The surface that this binder covered on its target, an ESAT-6-like protein from Mycolicibacterium, was formed by helices and a loop between them. It combined aliphatic and aromatic side chains with a scattering of polar and charged ones. The binder, an 85-residue miniprotein, lay against it with its second and third helices.

Target sequence: MVDNSLRVNPDALVDGAQQLKNTHEELTALLTKVAAGQDSLRAVWTGSAASRANSNWSTLHDAFTAHIDQLADHAQDLHTAATAYRDRDQQSQAALDQQM

Starting binder sequence: MSSKSRRSARERRELRRELRRVARKLEKILLEDDDPDGVISAVIRRLIRDFKEAGDDDPETLKAEVAGLEELLELVEVMVRSRRA

Backbone model:
Amino acid sequence: MVDNSLRVNPDALVDGAQQLKNTHEELTALLTKVAAGQDSLRAVWTGSAASRANSNWSTLHDAFTAHIDQLADHAQDLHTAATAYRDRDQQSQAALDQQM
Amino acid sequence: MSSKSRRSARERRELRRELRRVARKLEKILLEDDDPDGVISAVIRRLIRDFKEAGDDDPETLKAEVAGLEELLELVEVMVRSRRA
């Protein structure tokens, strides 16, 4: 049985983690912008449509926040995996380089 | 009908058209979402329905609704692209 088909490229994991971190920052900034816009809407909204939109907005804000937090968690997981694979590769190379 | 009333009626019609345009873009993007039955998609569809039912709002309120949906569209576009990447 050959083990080479399951090797992971740590640099690709780091690249993926960085892309998730960049997206997390962008979504965080956009959610902040949307929340500020919702506050401005509250100043001018009237009627039943405004009341329903405010209630739905609170639910939506919580859901976006949860999604954004998951991106940060996934980015950390990829970074942790990249570090673990690099450490394993270094240990394997050190073992091969040793001569007695 | 006074000129202020005619201007207000014309402005509302233009803003409602714009609101529907942004809503259609949002609905289209949600169909591309990896989790189209998730909470975010469900609540946004509910928000769109509520905005369509609020067609009698005054122009100031309609402008704020269009701006709010446009900001939401930008956020959703990035979210959907992040799930597909």

All structures and binding outcomes described here were computed, not measured. Each mutant was made from the best design so far, and every edit refers to the binder.

The first mutant combined E53K in helix 2 with L72F in helix 3. Relative to the starting design, these edits greatly weakened the predicted association with the target. Binder E53 had formed a salt bridge with target R52, and binder L72 had rested against target L60 and F64. Lysine would put like charges together, and phenylalanine might crowd the site, but no reliable model of the complex emerged to test either idea.

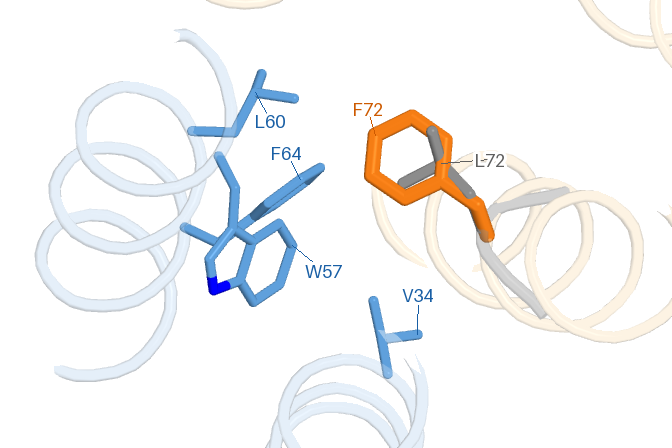
L72F is shown with target V34, W57, L60 and F64, with the old side chain in gray, the new one in orange and the target residues in blue. In every panel, a dashed line is a polar contact in that particular model; the text counts only contacts that most of the models share.

Once A54Y, E60L and M79I were introduced, the design was predicted to be a weaker binder. The loop tyrosine lay more fully against target A49, the leucine kept contact with target V44, and the isoleucine added target L27 to F64 and H67. Elsewhere, binder R81 paired with target E26, but the hydrogen bond from binder R46 to target N56 and the salt bridge from binder E53 disappeared. Those losses may have outweighed the gains.

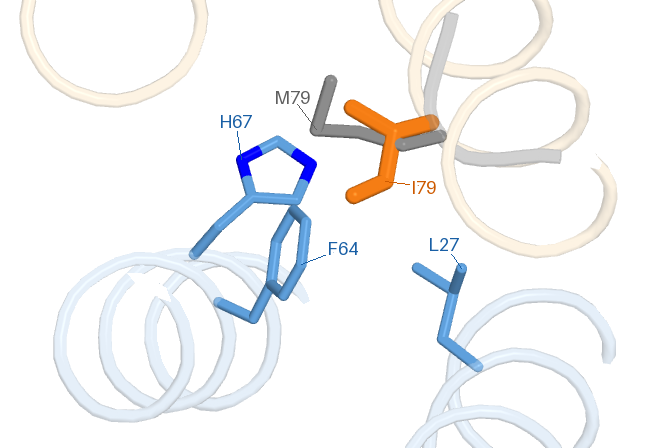
M79I is shown with target L27, F64 and H67.

Given E71K and E74D, both in helix 3, the next mutant was expected to fall short of the starting design in binding. Binder E71 had lain against target K33 and V34, while E74 met target L30 and formed a salt bridge with K33. The lysine only grazed the surface, and the shorter aspartate lost the bridge. Exchanging a negative charge for a positive one beside target K33 was a plausible cost.

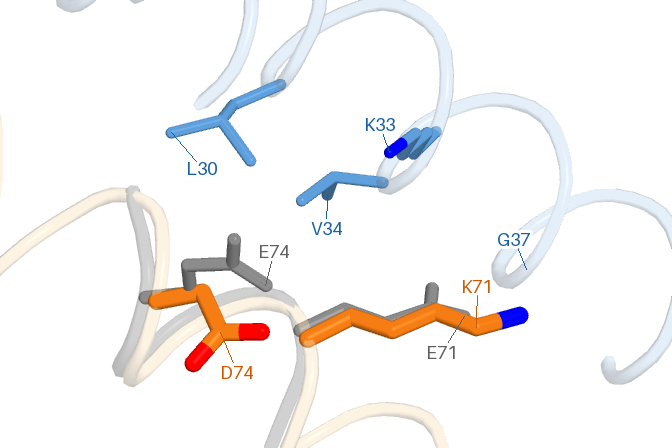
E71K and E74D are shown with target L30, K33, V34 and G37.

The edits I44F, L47M and V78M greatly weakened the predicted association. The original residues had covered target L60, target A53 and N56, and target E26, L27 and L30, respectively. All the replacements were hydrophobic but longer or bulkier, so poor fit was a possibility. The complex could not be modelled with confidence, leaving the cause open.

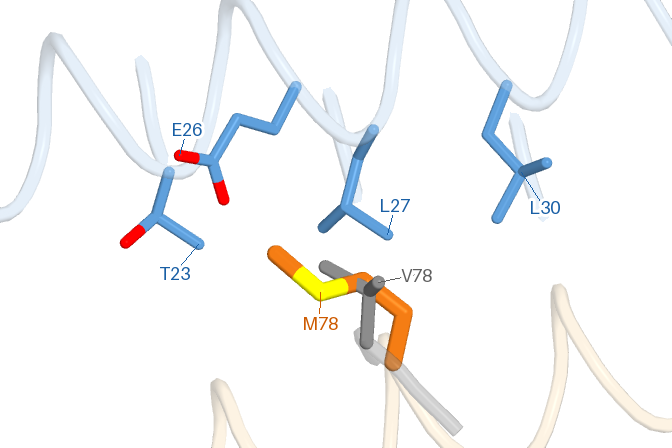
V78M is shown with target T23, E26, L27 and L30.

With L47F and E53L in helix 2, the design became a weaker binder in the predictions. Phenylalanine met target A53 and N56 just as leucine had, so its extra bulk reached no new partner. Leucine at 53 could not form the salt bridge with target R52, and binder I40 lost contact with target L60. New polar contacts from binder R81 and S82 apparently did not compensate.

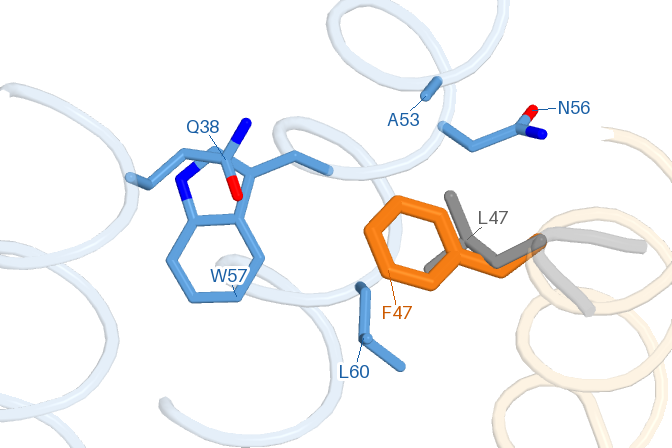
L47F is shown with target Q38, A53, N56, W57 and L60.

Given D50E, E65A and L72A, the mutant was expected to surpass the starting design in binding. The longer glutamate at 50 kept the salt bridge to target R52 and the hydrogen bond to N56, and also lay against R52 and A53. Alanine at 65 gave up a hydrogen bond to target W45, while alanine at 72 kept target F64 but lost L60. Binder V76 now reached target F64, and binder R83 formed a hydrogen bond with target H67, although the salt bridge from binder E53 was lost. This mixed exchange singled out no one edit, and all three were carried forward.

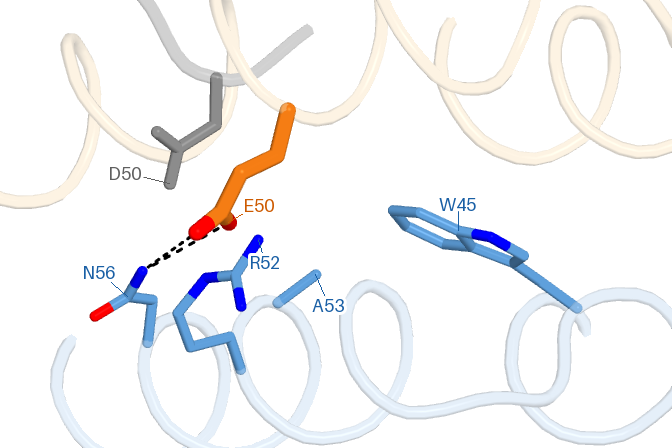
D50E is shown with target W45, R52, A53 and N56.

Relative to the best design so far, M79I and R83M weakened the computed association. Isoleucine touched the same target residues as methionine: L27, F64 and H67. The methionine at 83, however, lacked arginine's hydrogen-bond donors and hardly reached target H67. That loss may have contributed, as may the separation of binder I40 from target A63.

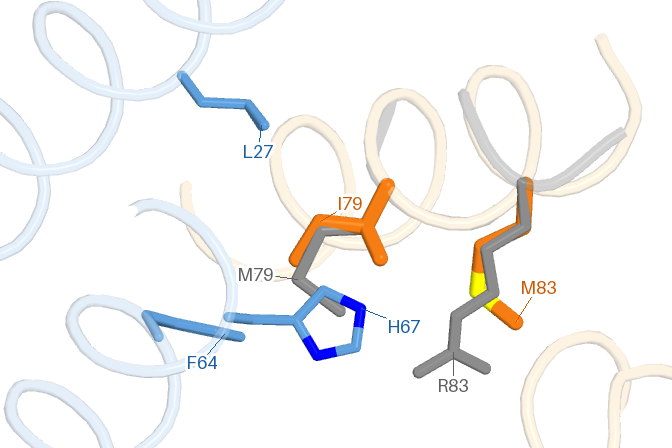
M79I and R83M are shown with target L27, F64 and H67.

Once E50D, E71A and V78A were introduced, the modelled binder was neither appreciably tighter nor weaker, and the edits were not kept. Aspartate at 50 retained only the hydrogen bond to target N56, and alanine at 78 largely withdrew from target E26, L27 and L30. Alanine at 71 met target V34 as well as K33, which may have offset those losses.

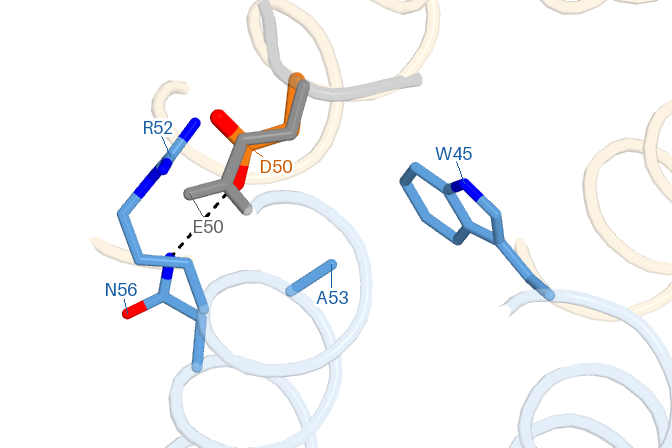
E50D is shown with target W45, R52, A53 and N56.

Given E71A and V76I, the mutant was expected to surpass the best design so far in binding. Alanine again added target V34 to K33, and isoleucine offered a slightly larger nonpolar side chain to target F64. Binder A64 gained contact with target S40, while binder R83 lost its hydrogen bond to target H67. A closer nonpolar fit along helix 3 was a reasonable explanation, and both edits were kept.

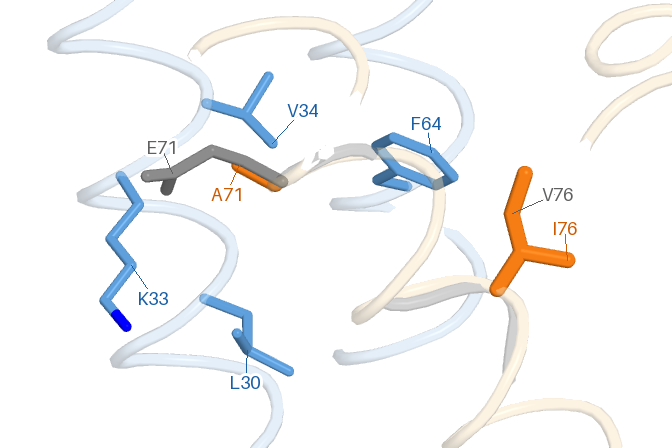
E71A and V76I are shown with target L30, K33, V34 and F64.

The combination of E50Q, L75M and M79Q greatly weakened the predicted association. Glutamine at 50 formed a hydrogen bond with target N56 but left R52. Methionine at 75 kept leucine's partners, target L27, L30, L31 and F64, and added I68. Glutamine at 79 lost target H67 and placed a polar amide against L27 and F64. Burying an amide without a hydrogen-bond partner is costly, which may explain part of the decline.

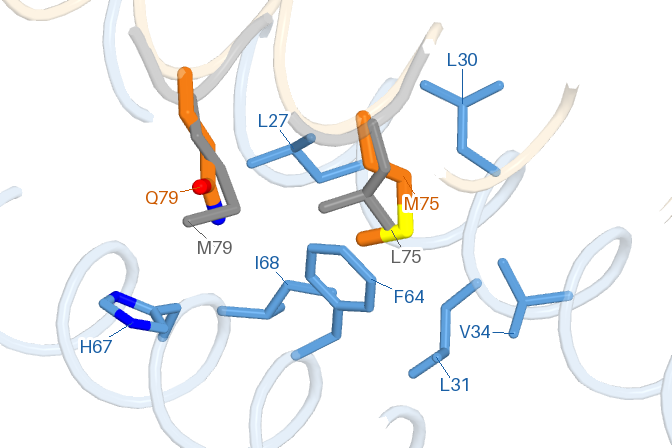
L75M and M79Q are shown with target L27, L30, L31, V34, F64, H67 and I68.

Once E50D, G68F and A72L were introduced, the design was predicted to be a tighter binder. Glycine at 68 in helix 3 had scarcely met the target, whereas phenylalanine lay against target V34, G37, Q38, L41 and W57. The ring appeared to fill a hollow left open by target G37 and the binder's glycine. Leucine at 72 regained target L60. Aspartate at 50 formed a salt bridge with target R52 and hydrogen bonds with N56 and the backbone of A53, and binder E53 again paired with target R52. Phenylalanine made the most conspicuous change, but it was not tested alone. All three edits were carried forward.

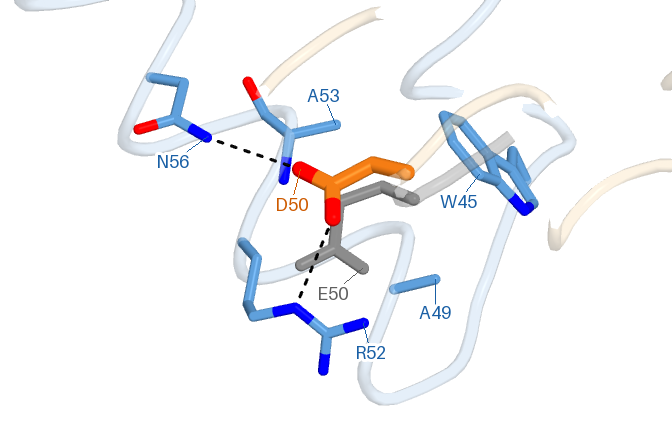
E50D is shown with target W45, A49, R52, A53 and N56.

Given V78F and R83A, the mutant was expected to roughly equal the best design so far in binding, and neither edit was kept. Phenylalanine added target T23 to valine's partners, E26, L27 and L30. Alanine removed an arginine that by then only brushed target H67. This end of helix 3 seemed to have room for a ring without clearly benefiting from it.

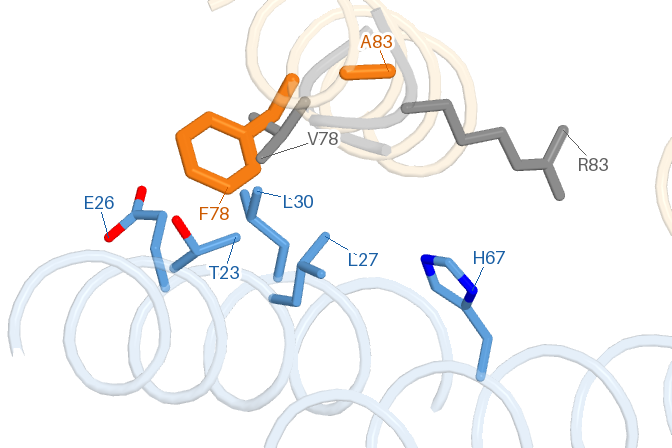
V78F and R83A are shown with target T23, E26, L27, L30 and H67.

Relative to the best design so far, A71R, L72Y and V78K greatly weakened the computed association. Arginine lost contact with target K33, lysine kept only target L30, and the salt bridge from binder E74 to target K33 broke. Tyrosine added target V34 and W57 to L60 and F64, but brought bulk and a hydroxyl group into nonpolar surroundings. Crowding at 72 and extra positive charge near target K33 were both plausible causes.

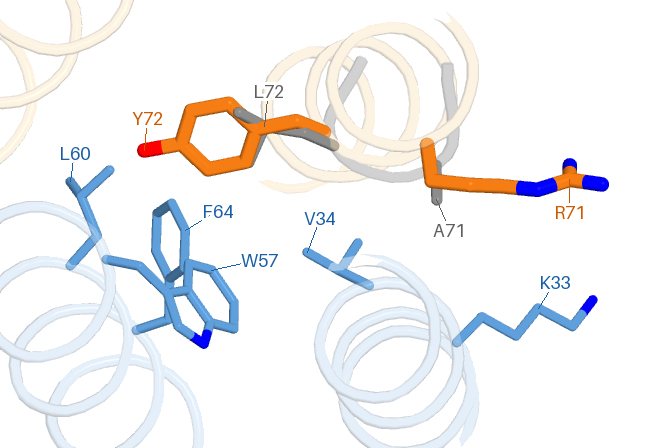
L72Y and A71R are shown with target K33, V34, W57, L60 and F64.

With V43T and I44T in helix 2, the design became a tighter binder in the predictions, and both edits were kept. Threonine at 43, similar in shape to valine, retained target N56, T59 and L60, while threonine at 44 largely withdrew from L60. Binder V39 gained target A63 and binder T61 settled against target V44, although binder L72 lost target F64. The helices may have seated slightly differently, but the contacts did not clearly explain the gain.

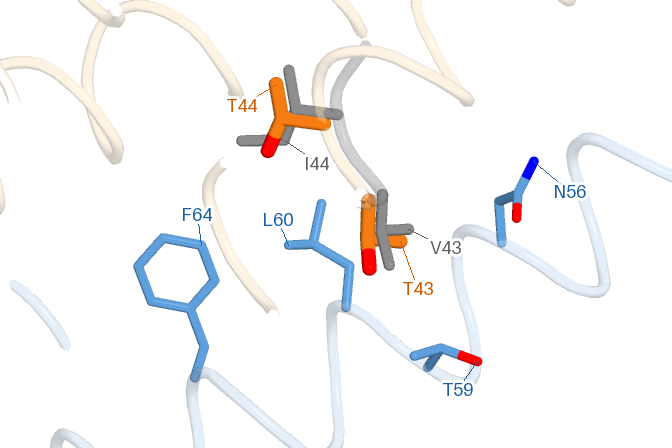
V43T and I44T are shown with target N56, T59, L60 and F64.

Given D50T and E74L, the mutant was expected to bind about as well as the best design so far, and it was set aside. Threonine exchanged aspartate's polar bonds for contact with target A49 and A53. Leucine kept target L30 but could not pair with K33. Salt bridges exposed to water often contribute little net energy, which may be why these were dispensable.

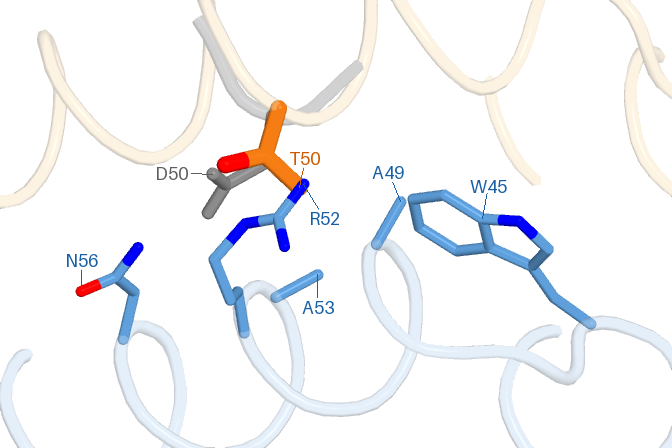
D50T is shown with target W45, A49, R52, A53 and N56.

The edits R46S, D50I and I76V left the predicted association essentially unaltered and were not kept. Serine preserved arginine's hydrogen bond to target N56. Isoleucine at 50 lay against target A49, R52, A53 and N56, while valine at 76 drew back from target F64. Nonpolar contact at 50 seemed able to stand in for the polar bonds.

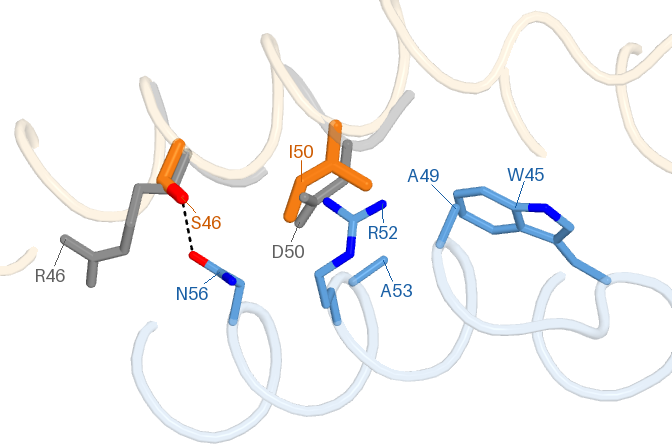
D50I and R46S are shown with target W45, A49, R52, A53 and N56.

Once D50N, A71F and M79I were introduced, the modelled binder was neither appreciably tighter nor weaker, so the best design so far stood. Asparagine kept aspartate's hydrogen bonds without the salt bridge, and phenylalanine met target K33 and V34 as alanine had. Isoleucine added target L27 and H67 to F64. It had appeared in two weaker mutants, but was evidently tolerable in this setting.

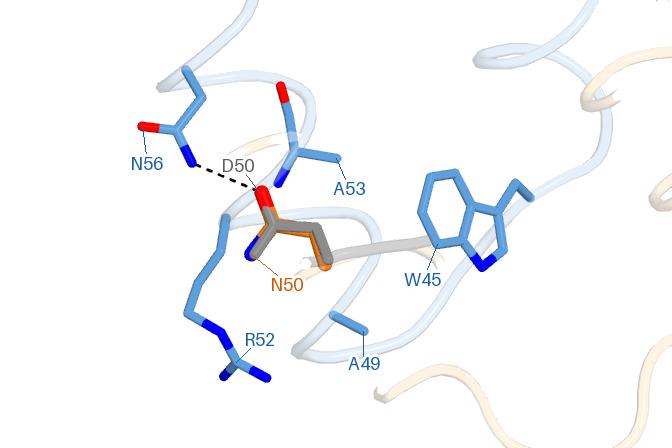
D50N is shown with target W45, A49, R52, A53 and N56.

Given A65M and E74D, the mutant was expected to roughly equal the best design so far in binding, and neither edit was kept. Methionine reached target L41 and W45, where alanine had only grazed L41. Aspartate lost the salt bridge to target K33 and most contact with L30. The effects may have cancelled, or both may have been small.

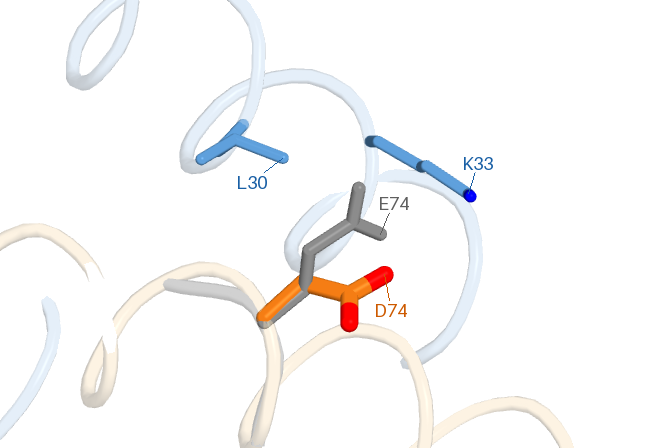
E74D is shown with target L30 and K33.

Relative to the best design so far, T43D, E53D and A65T weakened the predicted association. Aspartate at 43 lost target N56 and T59, leaving a charge beside the nonpolar L60. The shorter acid at 53 no longer reached target R52, and binder D50 lost its bridge to that arginine too. Threonine at 65, like alanine, hardly met target L41. Since weaker contact with target R52 had been tolerated before, the charge at 43 was a reasonable suspect.

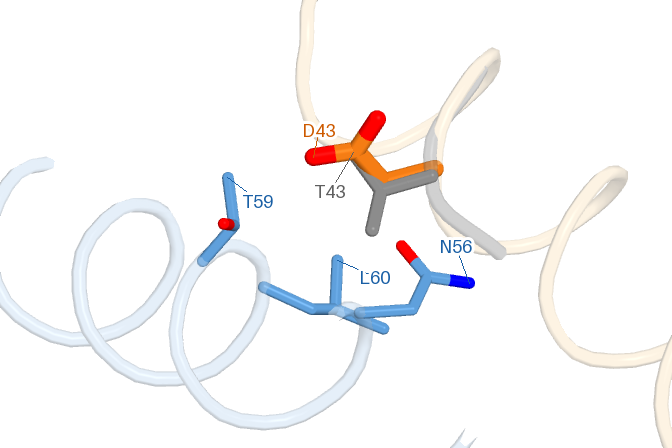
T43D is shown with target N56, T59 and L60.

The best design overall was therefore the one obtained with V43T and I44T, which also carried E65A, G68F, E71A and V76I. Its interface was modelled with confidence, and it was predicted to bind far better than the starting design.

Final binder sequence: MSSKSRRSARERRELRRELRRVARKLEKILLEDDDPDGVISATTRRLIRDFKEAGDDDPETLKAAVAFLEALLELIEVMVRSRRA

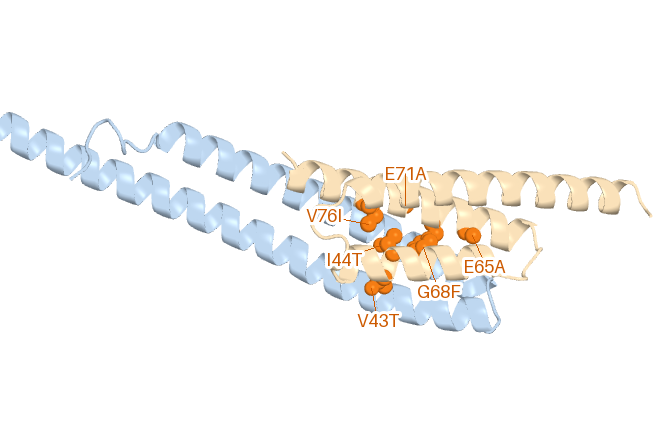
The whole final complex is shown with the target in pale blue, the binder in pale orange and the side chains that differ from the start as orange spheres.

Although edits were always tested in groups, the predictions favored a consistent arrangement. Helix 3 supplied a nonpolar face, with phenylalanine at 68 between target V34, L41 and W57, leucine at 72 against target V34 and L60, and leucine at 75 against target L27, L30, L31 and F64. Binder I76 and M79 extended this cover over target F64. On helix 2, the predictions favored I40 against target L60, A63 and F64, small uncharged residues at 43 and 44, leucine at 47 against target A53 and N56, and F51 against target L41 and W45. Binder R46, D50 and E53 provided polar partners for target N56 and R52, and binder E74 for target K33, but positions 46, 50 and 74 accepted quite different side chains.

The features to avoid were those seen only in mutants predicted to bind more weakly: aromatic rings at 44, 47 or 72, positive charge at 71 or 78, a charge at 43, a polar amide at 79, and replacement of L47, E53 or L75.